# Tuning a helical minibinder against an actinomycete cupin

The target is a cupin from Actinomycetes, or possibly one domain of it. Its binding site spans a patch of β-strands, a short helical stretch and the neighbouring loops.

Target sequence: MTLAGKNLDTPDQKRSFEHGDMNVVTIAGATIVRAVFNPGWCWSTDIKPAAGTASCQVPHTGIVLSGRFAVRMDDGSETEFGPGDGHVISAGHDAWVVGDEPCVLIDIASAPPDAG

Starting sequence of the 75-residue binder: QEEEELEELEEEIFKNQAYWIQFFFIAMDFIKKAKKQGGLSEELKKEMREKLEKKFGGNEKIVEIFYRRLLRVLQ

Structure prediction before any mutation:
């Protein structure tokens, strides 16, 4: 039986970079991320250098709280998300902030099958 | 055949956002250190290995997979 909680403003891990930051909590094996991506943020310029892949290979499930970001899949399809939009994004994509306001989003991931 | 198993496991691991974020944070830290030092040294490689073993030492395959990718990212 599980009942647990944490606050993203007191995260287990936080990293800041030129165009934003990420706060991470791990709660009973679940991972919740709050990303703040500022205007000018783009996955292929800001994240790719540390990712080791040509495009993002991580599936995402989440919601935008404020601001907007766009996603382009490797096949060329493209969608934009704004406040209140839920998103499910499969592996193989690039992304960038749209407009002049920060994009704040929450992603949720289950623990890996072999969580160590 | 062992190389094929590691490649398949690497793909599976890096499709998981929880593992990916841990790698990304470690990679960011070491990219900054390498820039500050003027490159990737043997001392920094040792530090990278030690960090990964401290965090994931119960799973040698994860340590090896992350270390190999981290080397590729820093080179």
């Amino acid at each position: 039986m599980t009942l647990a909680g944490k606050n993203l403003d007191t995260p287990d891990q936080k990293r800041s970079f030129e165009h934003g930051d990420m706060n991470v909590v791990t709660i009973a094996g679940a991972t919740i991320v709050r990303a703040v991506f500022n205007p000018g943020w783009c996955w292929s310029t800001d994240i790719k250098p540390a990712a080791g892949t040509a495009s993002c290979q991580v599936p995402h499930t989440g919601i935008v709280l404020s601001g907007r970001f766009a996603v382009r899949m490797d096949d060329g399809s493209e969608t934009e998300f704004g406040p209140g939009d839920g998103h499910v994004i499969s592996a193989g994509h690039d992304a960038w902030v749209v407009g002049d306001e920060p994009c704040v989003l929450i992603d949720i991931a289950s623990a890996p099958p072999d969580a160590g | 055949q062992e190389e094929e198993e590691l490649e398949e496991l690497e793909e599976e691991i890096f499709k998981n956002q929880a593992y990916w974020i841990q790698f990304f944070f470690i990679a960011m830290d070491f990219i900054k250190k390498a820039k500050k030092q003027g490159g990737l040294s043997e001392e920094l490689k040792k530090e990278m290995r030690e960090k990964l073993e401290k965090k994931f030492g119960g799973n040698e395959k994860i340590v090896e997979i992350f270390y190999r990718r981290l080397l590729r990212v820093l080179q």

Every structure, contact and outcome here came from computer prediction, and none from an experiment.

The starting binder laid its second helix across the site, from the target's P112 and V58 towards its R15 and A50. Each design added mutations to the template, meaning the best binder so far, and was compared with it. All mutations refer to the binder.

## Along the central helix

The first design combined F14E, A18M and F23Y. All three original residues only grazed the target: F14 at Q57 and V58, A18 at T31 and P112, and F23 at A50 and A51. It scored below the template. Each replacement made firmer contact, including a hydrogen bond from Y23 to the target's A50 backbone, but the binder's Q17 lost its hydrogen bond to the target's D107. Gains at the edges may not have covered that loss.

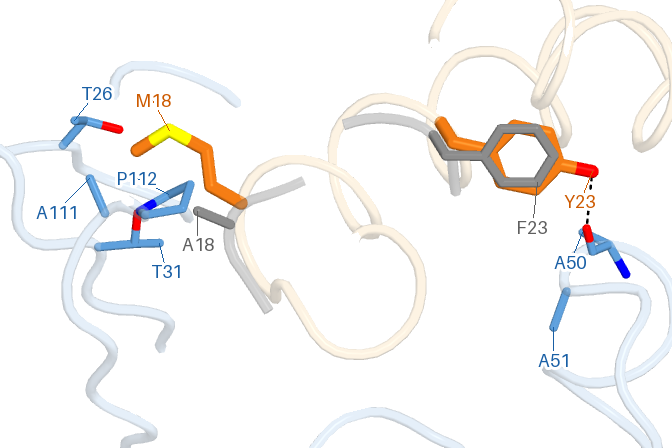
A18M and F23Y near the target's T31, A50, A51, A111 and P112, with old side chains in gray, new ones in orange and target residues in blue. The close-ups each come from a single predicted structure, whose polar contacts are dashed; only those that persist from model to model count as bonds in the text.

Next came Q17R with A27P. Q17 had touched the target's V58 as well as D107, while A27 rested on its A50. The pair was predicted to be severely damaging, and no reliable binding pose emerged. Proline within a helix removes a backbone hydrogen bond, and arginine may have been too long for its slot; either could have been responsible.

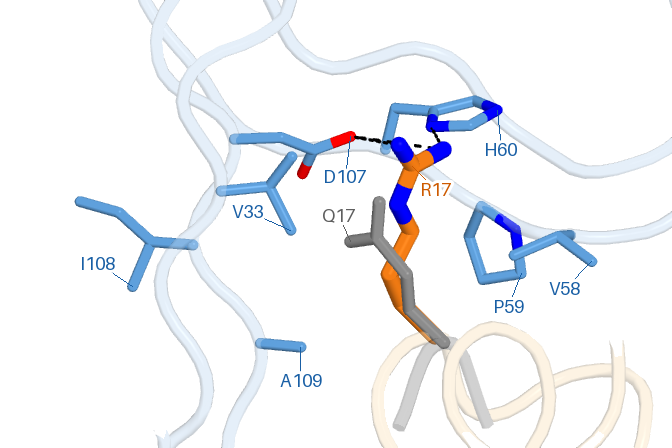
Q17R beside the target's V33, V58, H60, D107 and A109.

I21Y, F24Y and F25Y put tyrosines at three contact positions. On the target, I21 had touched V33, F24 had lain against M22, I47 and A50, and F25 had covered Q13, R15, M22 and V24. This design scored far below the template, again without a dependable pose. Three hydroxyl groups were probably hard to accommodate on a largely nonpolar face.

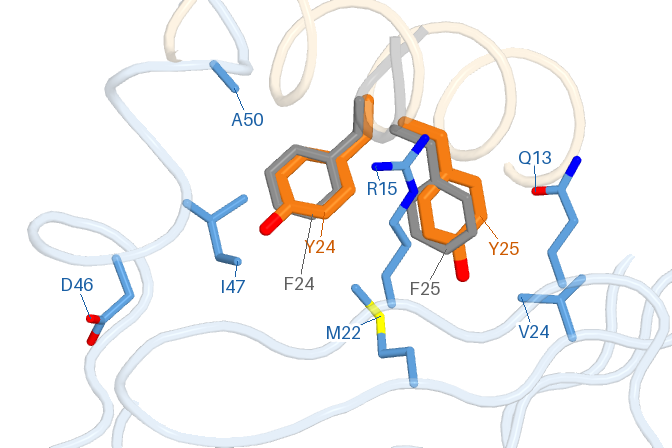
F24Y and F25Y among the target's Q13, R15, M22, V24, I47 and A50.

Q17L, made alone, replaced the glutamine that touched the target's V58 and bonded to its D107. It was predicted to be advantageous and became the template. Leucine gave up the hydrogen bond but packed against the target's V58, D107 and A109. Filling this slot with a nonpolar side chain was apparently worth more than the polar contact.

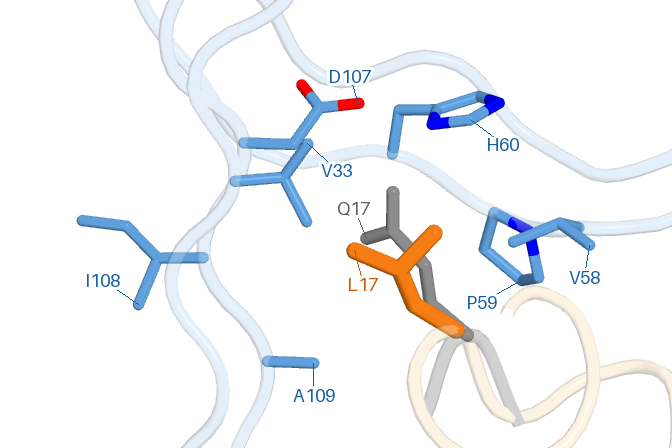
Q17L with the target's V33, V58, H60, D107 and A109.

## The V58 loop and the supporting helices

K15R altered a lysine that skimmed the target's Q57, V58 and P59. The change was predicted to be tolerated, with no gain, so the template stayed. Arginine kept the charge and added only a glancing contact with the target's A91.

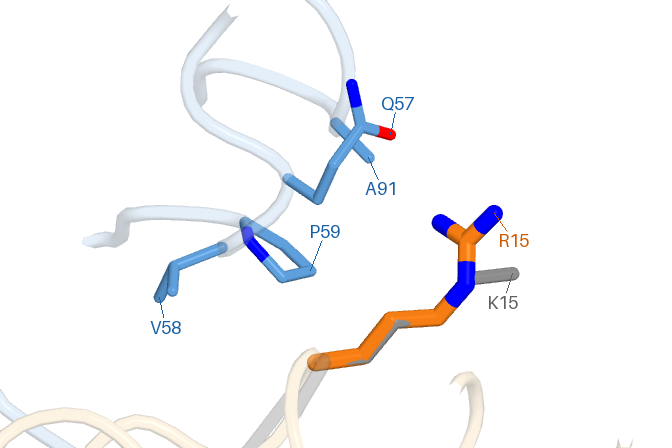
K15R near the target's Q57, V58, P59 and A91.

K15R then appeared with L52I and F56K, at two third-helix positions that had no lasting target contact. The trio scored far below the template. Neither I52 nor K56 engaged the target, and the binder's M28 lost contact with the target's F17. Since K15R alone was neutral, suspicion fell on the third helix, where exchanging phenylalanine for a charged lysine might have unsettled the binder's own packing.

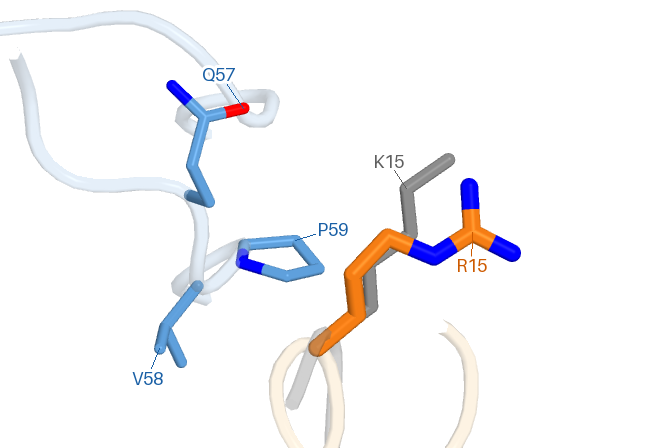
K15R alongside the target's Q57, V58 and P59.

Another design carried L17I, A18L and F24W. On the target, L17 had touched V58, D107 and A109, A18 had met T31 and P112, and F24 had met M22, I47 and A50. It scored level with the template and was not kept. I17 reached the target's T31 and V33, L18 kept the same partners, and W24 hydrogen-bonded to the target's I47 backbone. However, the binder's F25 slipped off the target's Q13 and V24, so gains and losses may have cancelled.

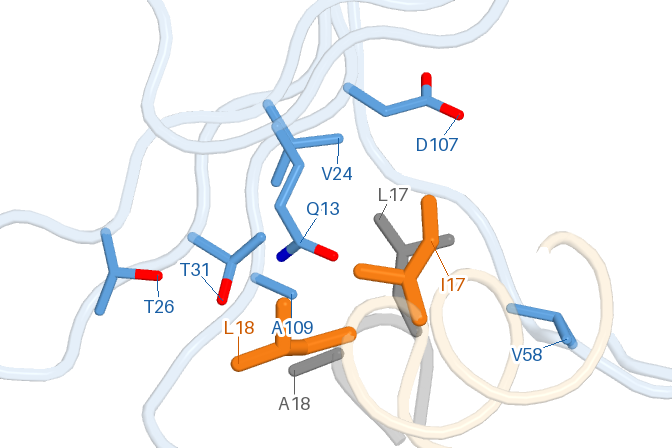
L17I and A18L near the target's T31, V58, D107 and A109.

I65V shortened a fourth-helix residue with no steady target contact. It was predicted to be neutral. Valine also stayed clear of the interface, and losing one carbon there seemed to matter little.

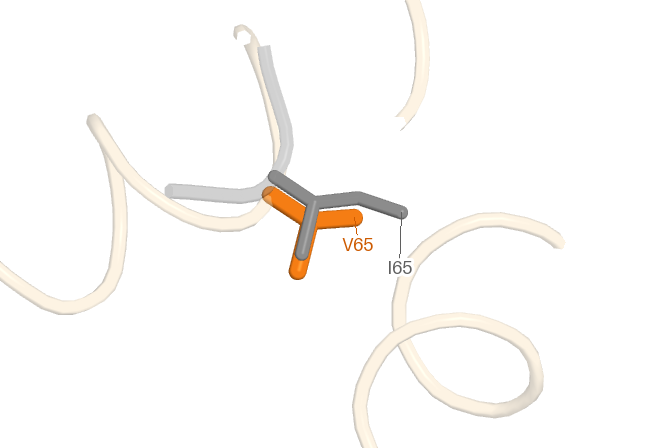
I65V, with no target residue near enough to be shown.

## Around R15 and A50 of the target

F25H, N59S and V73T made up the next design. F25 had spanned the target's Q13, R15, M22 and V24, N59 had brushed its A115, and V73 had sat on its A50. The combination was predicted to be damaging. S59 and T73 kept their contacts, with T73 adding the target's G52. H25 formed hydrogen bonds to the target's Q13 and R15 but let go of its M22 and V24, and that lost nonpolar packing was a plausible cause.

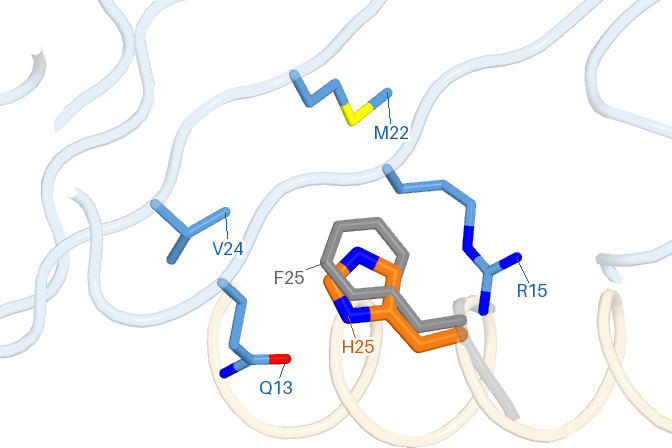
F25H facing the target's Q13, R15, M22 and V24.

E60K reversed a charge at a position with no persistent target contact. The score was essentially unchanged. Lysine found no partner on the target either, which likely explained the indifference.

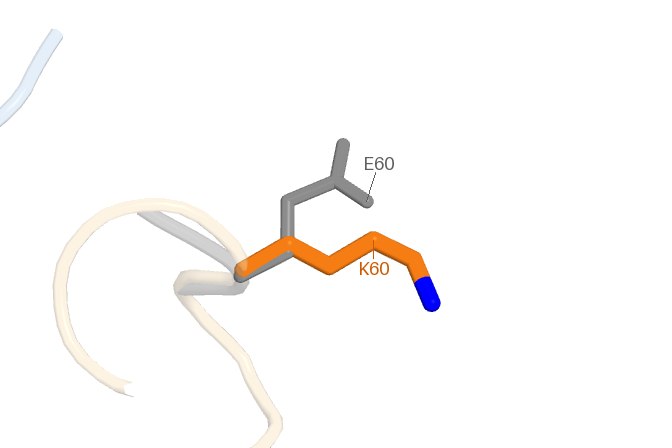
E60K, with no target residue within drawing range.

F23Y was then paired with I62V. F23 had grazed the target's A50 and A51, and I62 had touched its A115. The pair was predicted to be tolerated but was not adopted. Y23 again bonded to the target's A50 backbone and packed on A51, while V62 lost its contact and the binder's A27 left the target's A50. The extra hydrogen bond may simply have offset those losses.

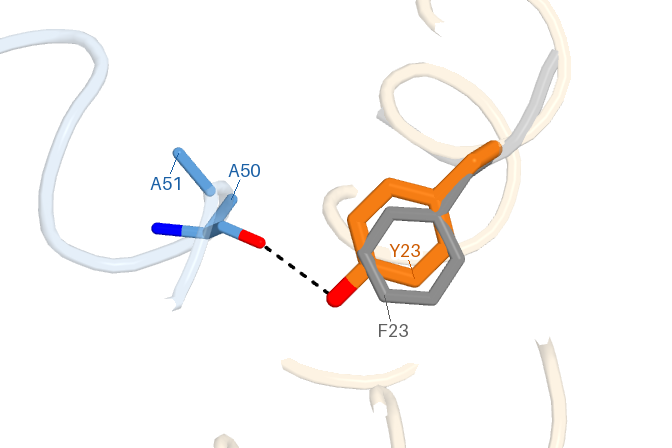
F23Y next to the target's A50 and A51.

F23T and V73L changed two residues at the target's A50, which F23 touched lightly and V73 more firmly. This design scored far below the template. T23 no longer reached the target, while L73 still met A50. Those modest changes did not explain so large a drop, though threonine is a poor helix former and leucine may have crowded the contact.

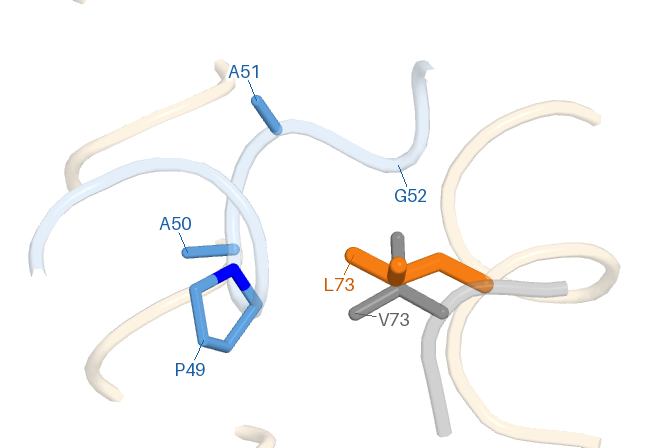
V73L by the target's P49, A50, A51 and G52.

## The I47 face and the strands opposite

L6F, W20F and L52I came together. Only W20 had held steady target contacts, with I47 and V58. The design was predicted to be advantageous and became the template. F20 kept both partners and added the target's A51, although the binder's F24 left the target's M22. The smaller ring may have seated better, but F6 and I52, still off the interface, could have contributed through the fold. Keeping I52 here also made F56K the likelier source of the earlier third-helix drop.

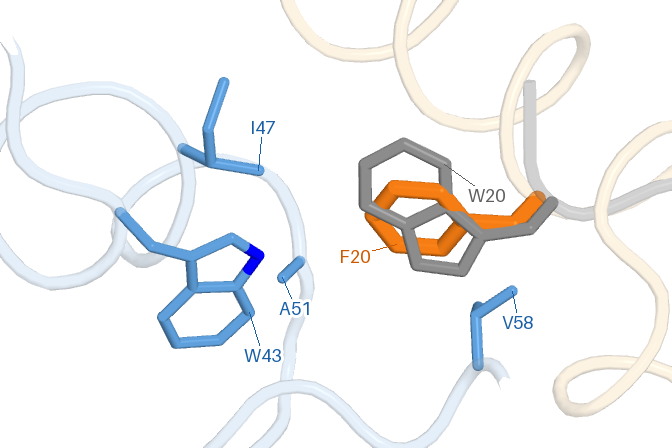
W20F among the target's W43, I47, A51 and V58.

Q22D and F24V followed. Q22 had hydrogen-bonded to the target's Q13, and F24 had packed against its I47 and A50. This pair scored above the template and replaced it. D22 preserved the bond, and the binder's V24 touched only I47. Elsewhere, the binder's N16 gained hydrogen bonds to the backbone of the target's S110 and A111, and its I21 moved from the target's V33 to M22. The binder's F25 lost its contact with the target's Q13 and a backbone bond to R15. Shorter side chains may have let the helix settle differently.

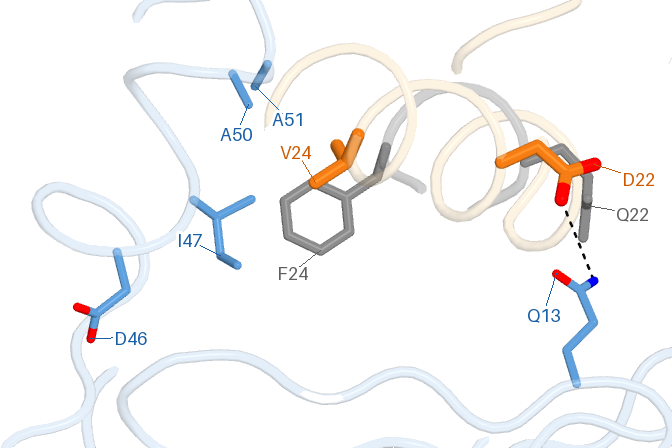
Q22D and F24V with the target's Q13, I47, A50 and A51.

F14Y and I21Y replaced a phenylalanine skimming the target's Q57 and V58 and an isoleucine resting on its M22. The result was predicted to be strongly damaging. Y14 remained marginal, while Y21 contacted both M22 and V33 of the target. Both designs containing I21Y fell sharply, suggesting that a large, polar-tipped ring fitted these strands poorly, although it was never tried alone.

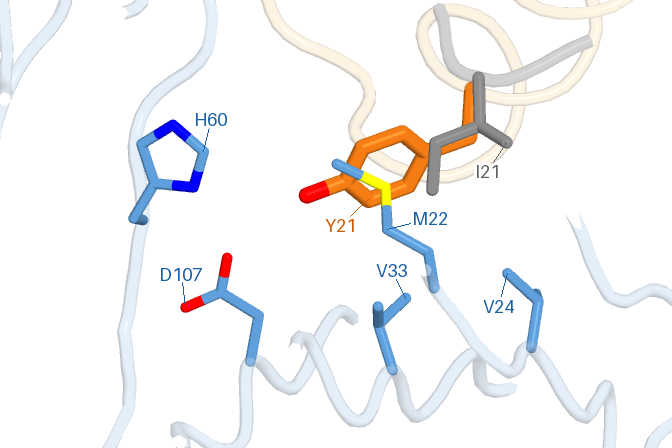
I21Y against the target's M22, V24, V33, H60 and D107.

## The rim and the helix centre

K15R was tried on this template, where the lysine packed against the target's P59. It scored about the same and was left out. Arginine made the same contact, so either long, positive side chain seemed to serve.

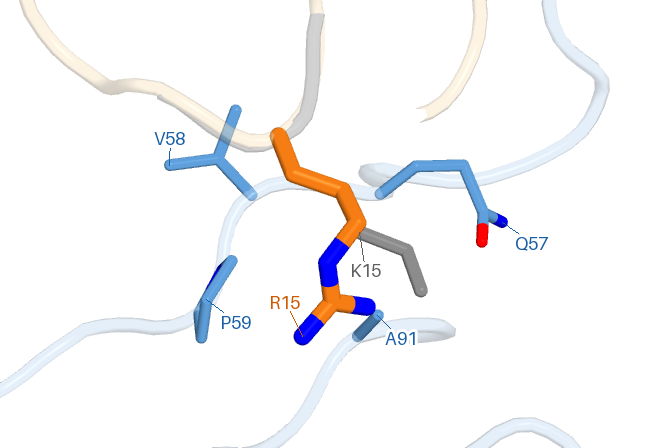
K15R close to the target's Q57, V58, P59 and A91.

I13V, S41T and I65V were three conservative swaps, and of the original residues only I13 even brushed the target, at P113. They were predicted to be tolerated, and the template was retained. None of the replacements made a steady contact, which fitted the flat outcome, though the binder's I21 regained the target's V33.

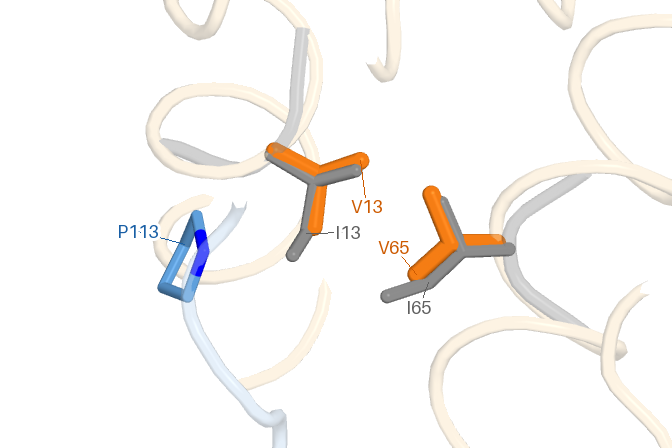
I13V and I65V, with the target's P113.

V24F restored phenylalanine where the binder's valine had touched the target's I47. It scored below the template. The ring added contact with the target's A50, as did the binder's M28, but the binder's N16 lost both hydrogen bonds to the target's S110 and A111. This single reversal showed that valine was favored in this background, probably because the bulkier ring shifted the helix away from that loop.

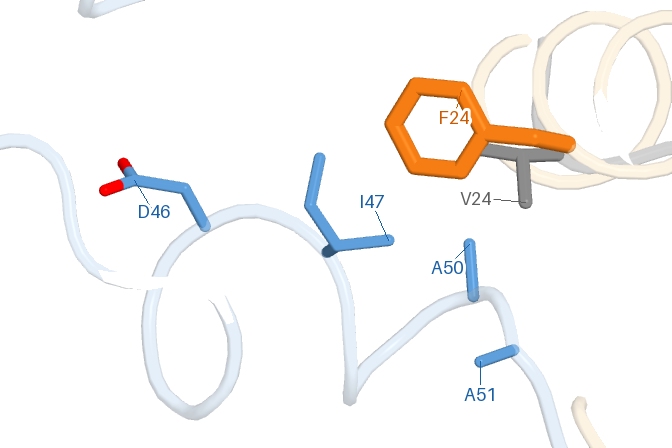
V24F beside the target's D46, I47, A50 and A51.

## What this target wants

The best design carried L6F, Q17L, W20F, Q22D, F24V and L52I. It scored far above the starting binder, with a confidently predicted interface.

Final sequence: QEEEEFEELEEEIFKNLAYFIDFVFIAMDFIKKAKKQGGLSEELKKEMREKIEKKFGGNEKIVEIFYRRLLRVLQ

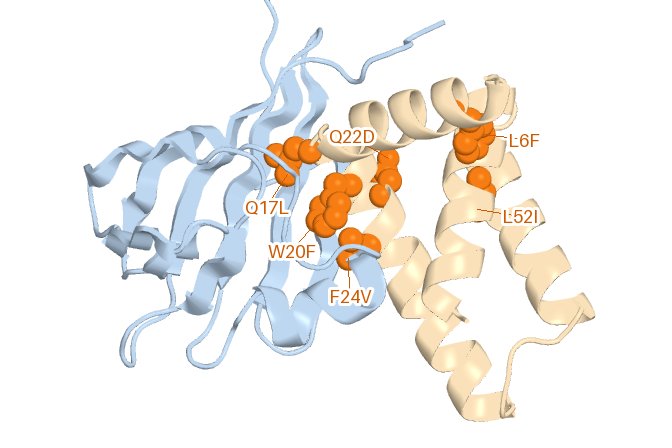
The whole final complex, with the target in pale blue, the binder in pale orange and side chains that differ from the start as orange spheres.

The predictions favored a nonpolar face on the binder's second helix. That meant leucine at 17 against the target's V33, V58 and A109, an aromatic at 20 against its I47, A51 and V58, and compact residues at 21 and 24 against its M22 and I47. Phenylalanine at 25 covered the target's R15 and F17. The clearest single-mutation evidence supported leucine over glutamine at 17 and valine over phenylalanine at 24.

Polar contacts framed that face in the model. The binder's N16 and Y19 bonded to the backbone of the target's S110–P113 loop, its D22 to the target's Q13, and its R69 to the target's A51 backbone. The binder's A27, I31 and V73 enclosed the target's A50, while its positions 15, 60 and 65 accepted the substitutions tried.

The predictions argued against tyrosine at 21, polar rings at 25, proline within the central helix, lysine at 56 and the F23T and V73L pair, though all of these were tested only in combinations. Added bulk or an extra hydrogen bond often brought no predicted gain when contacts elsewhere along the helix were lost.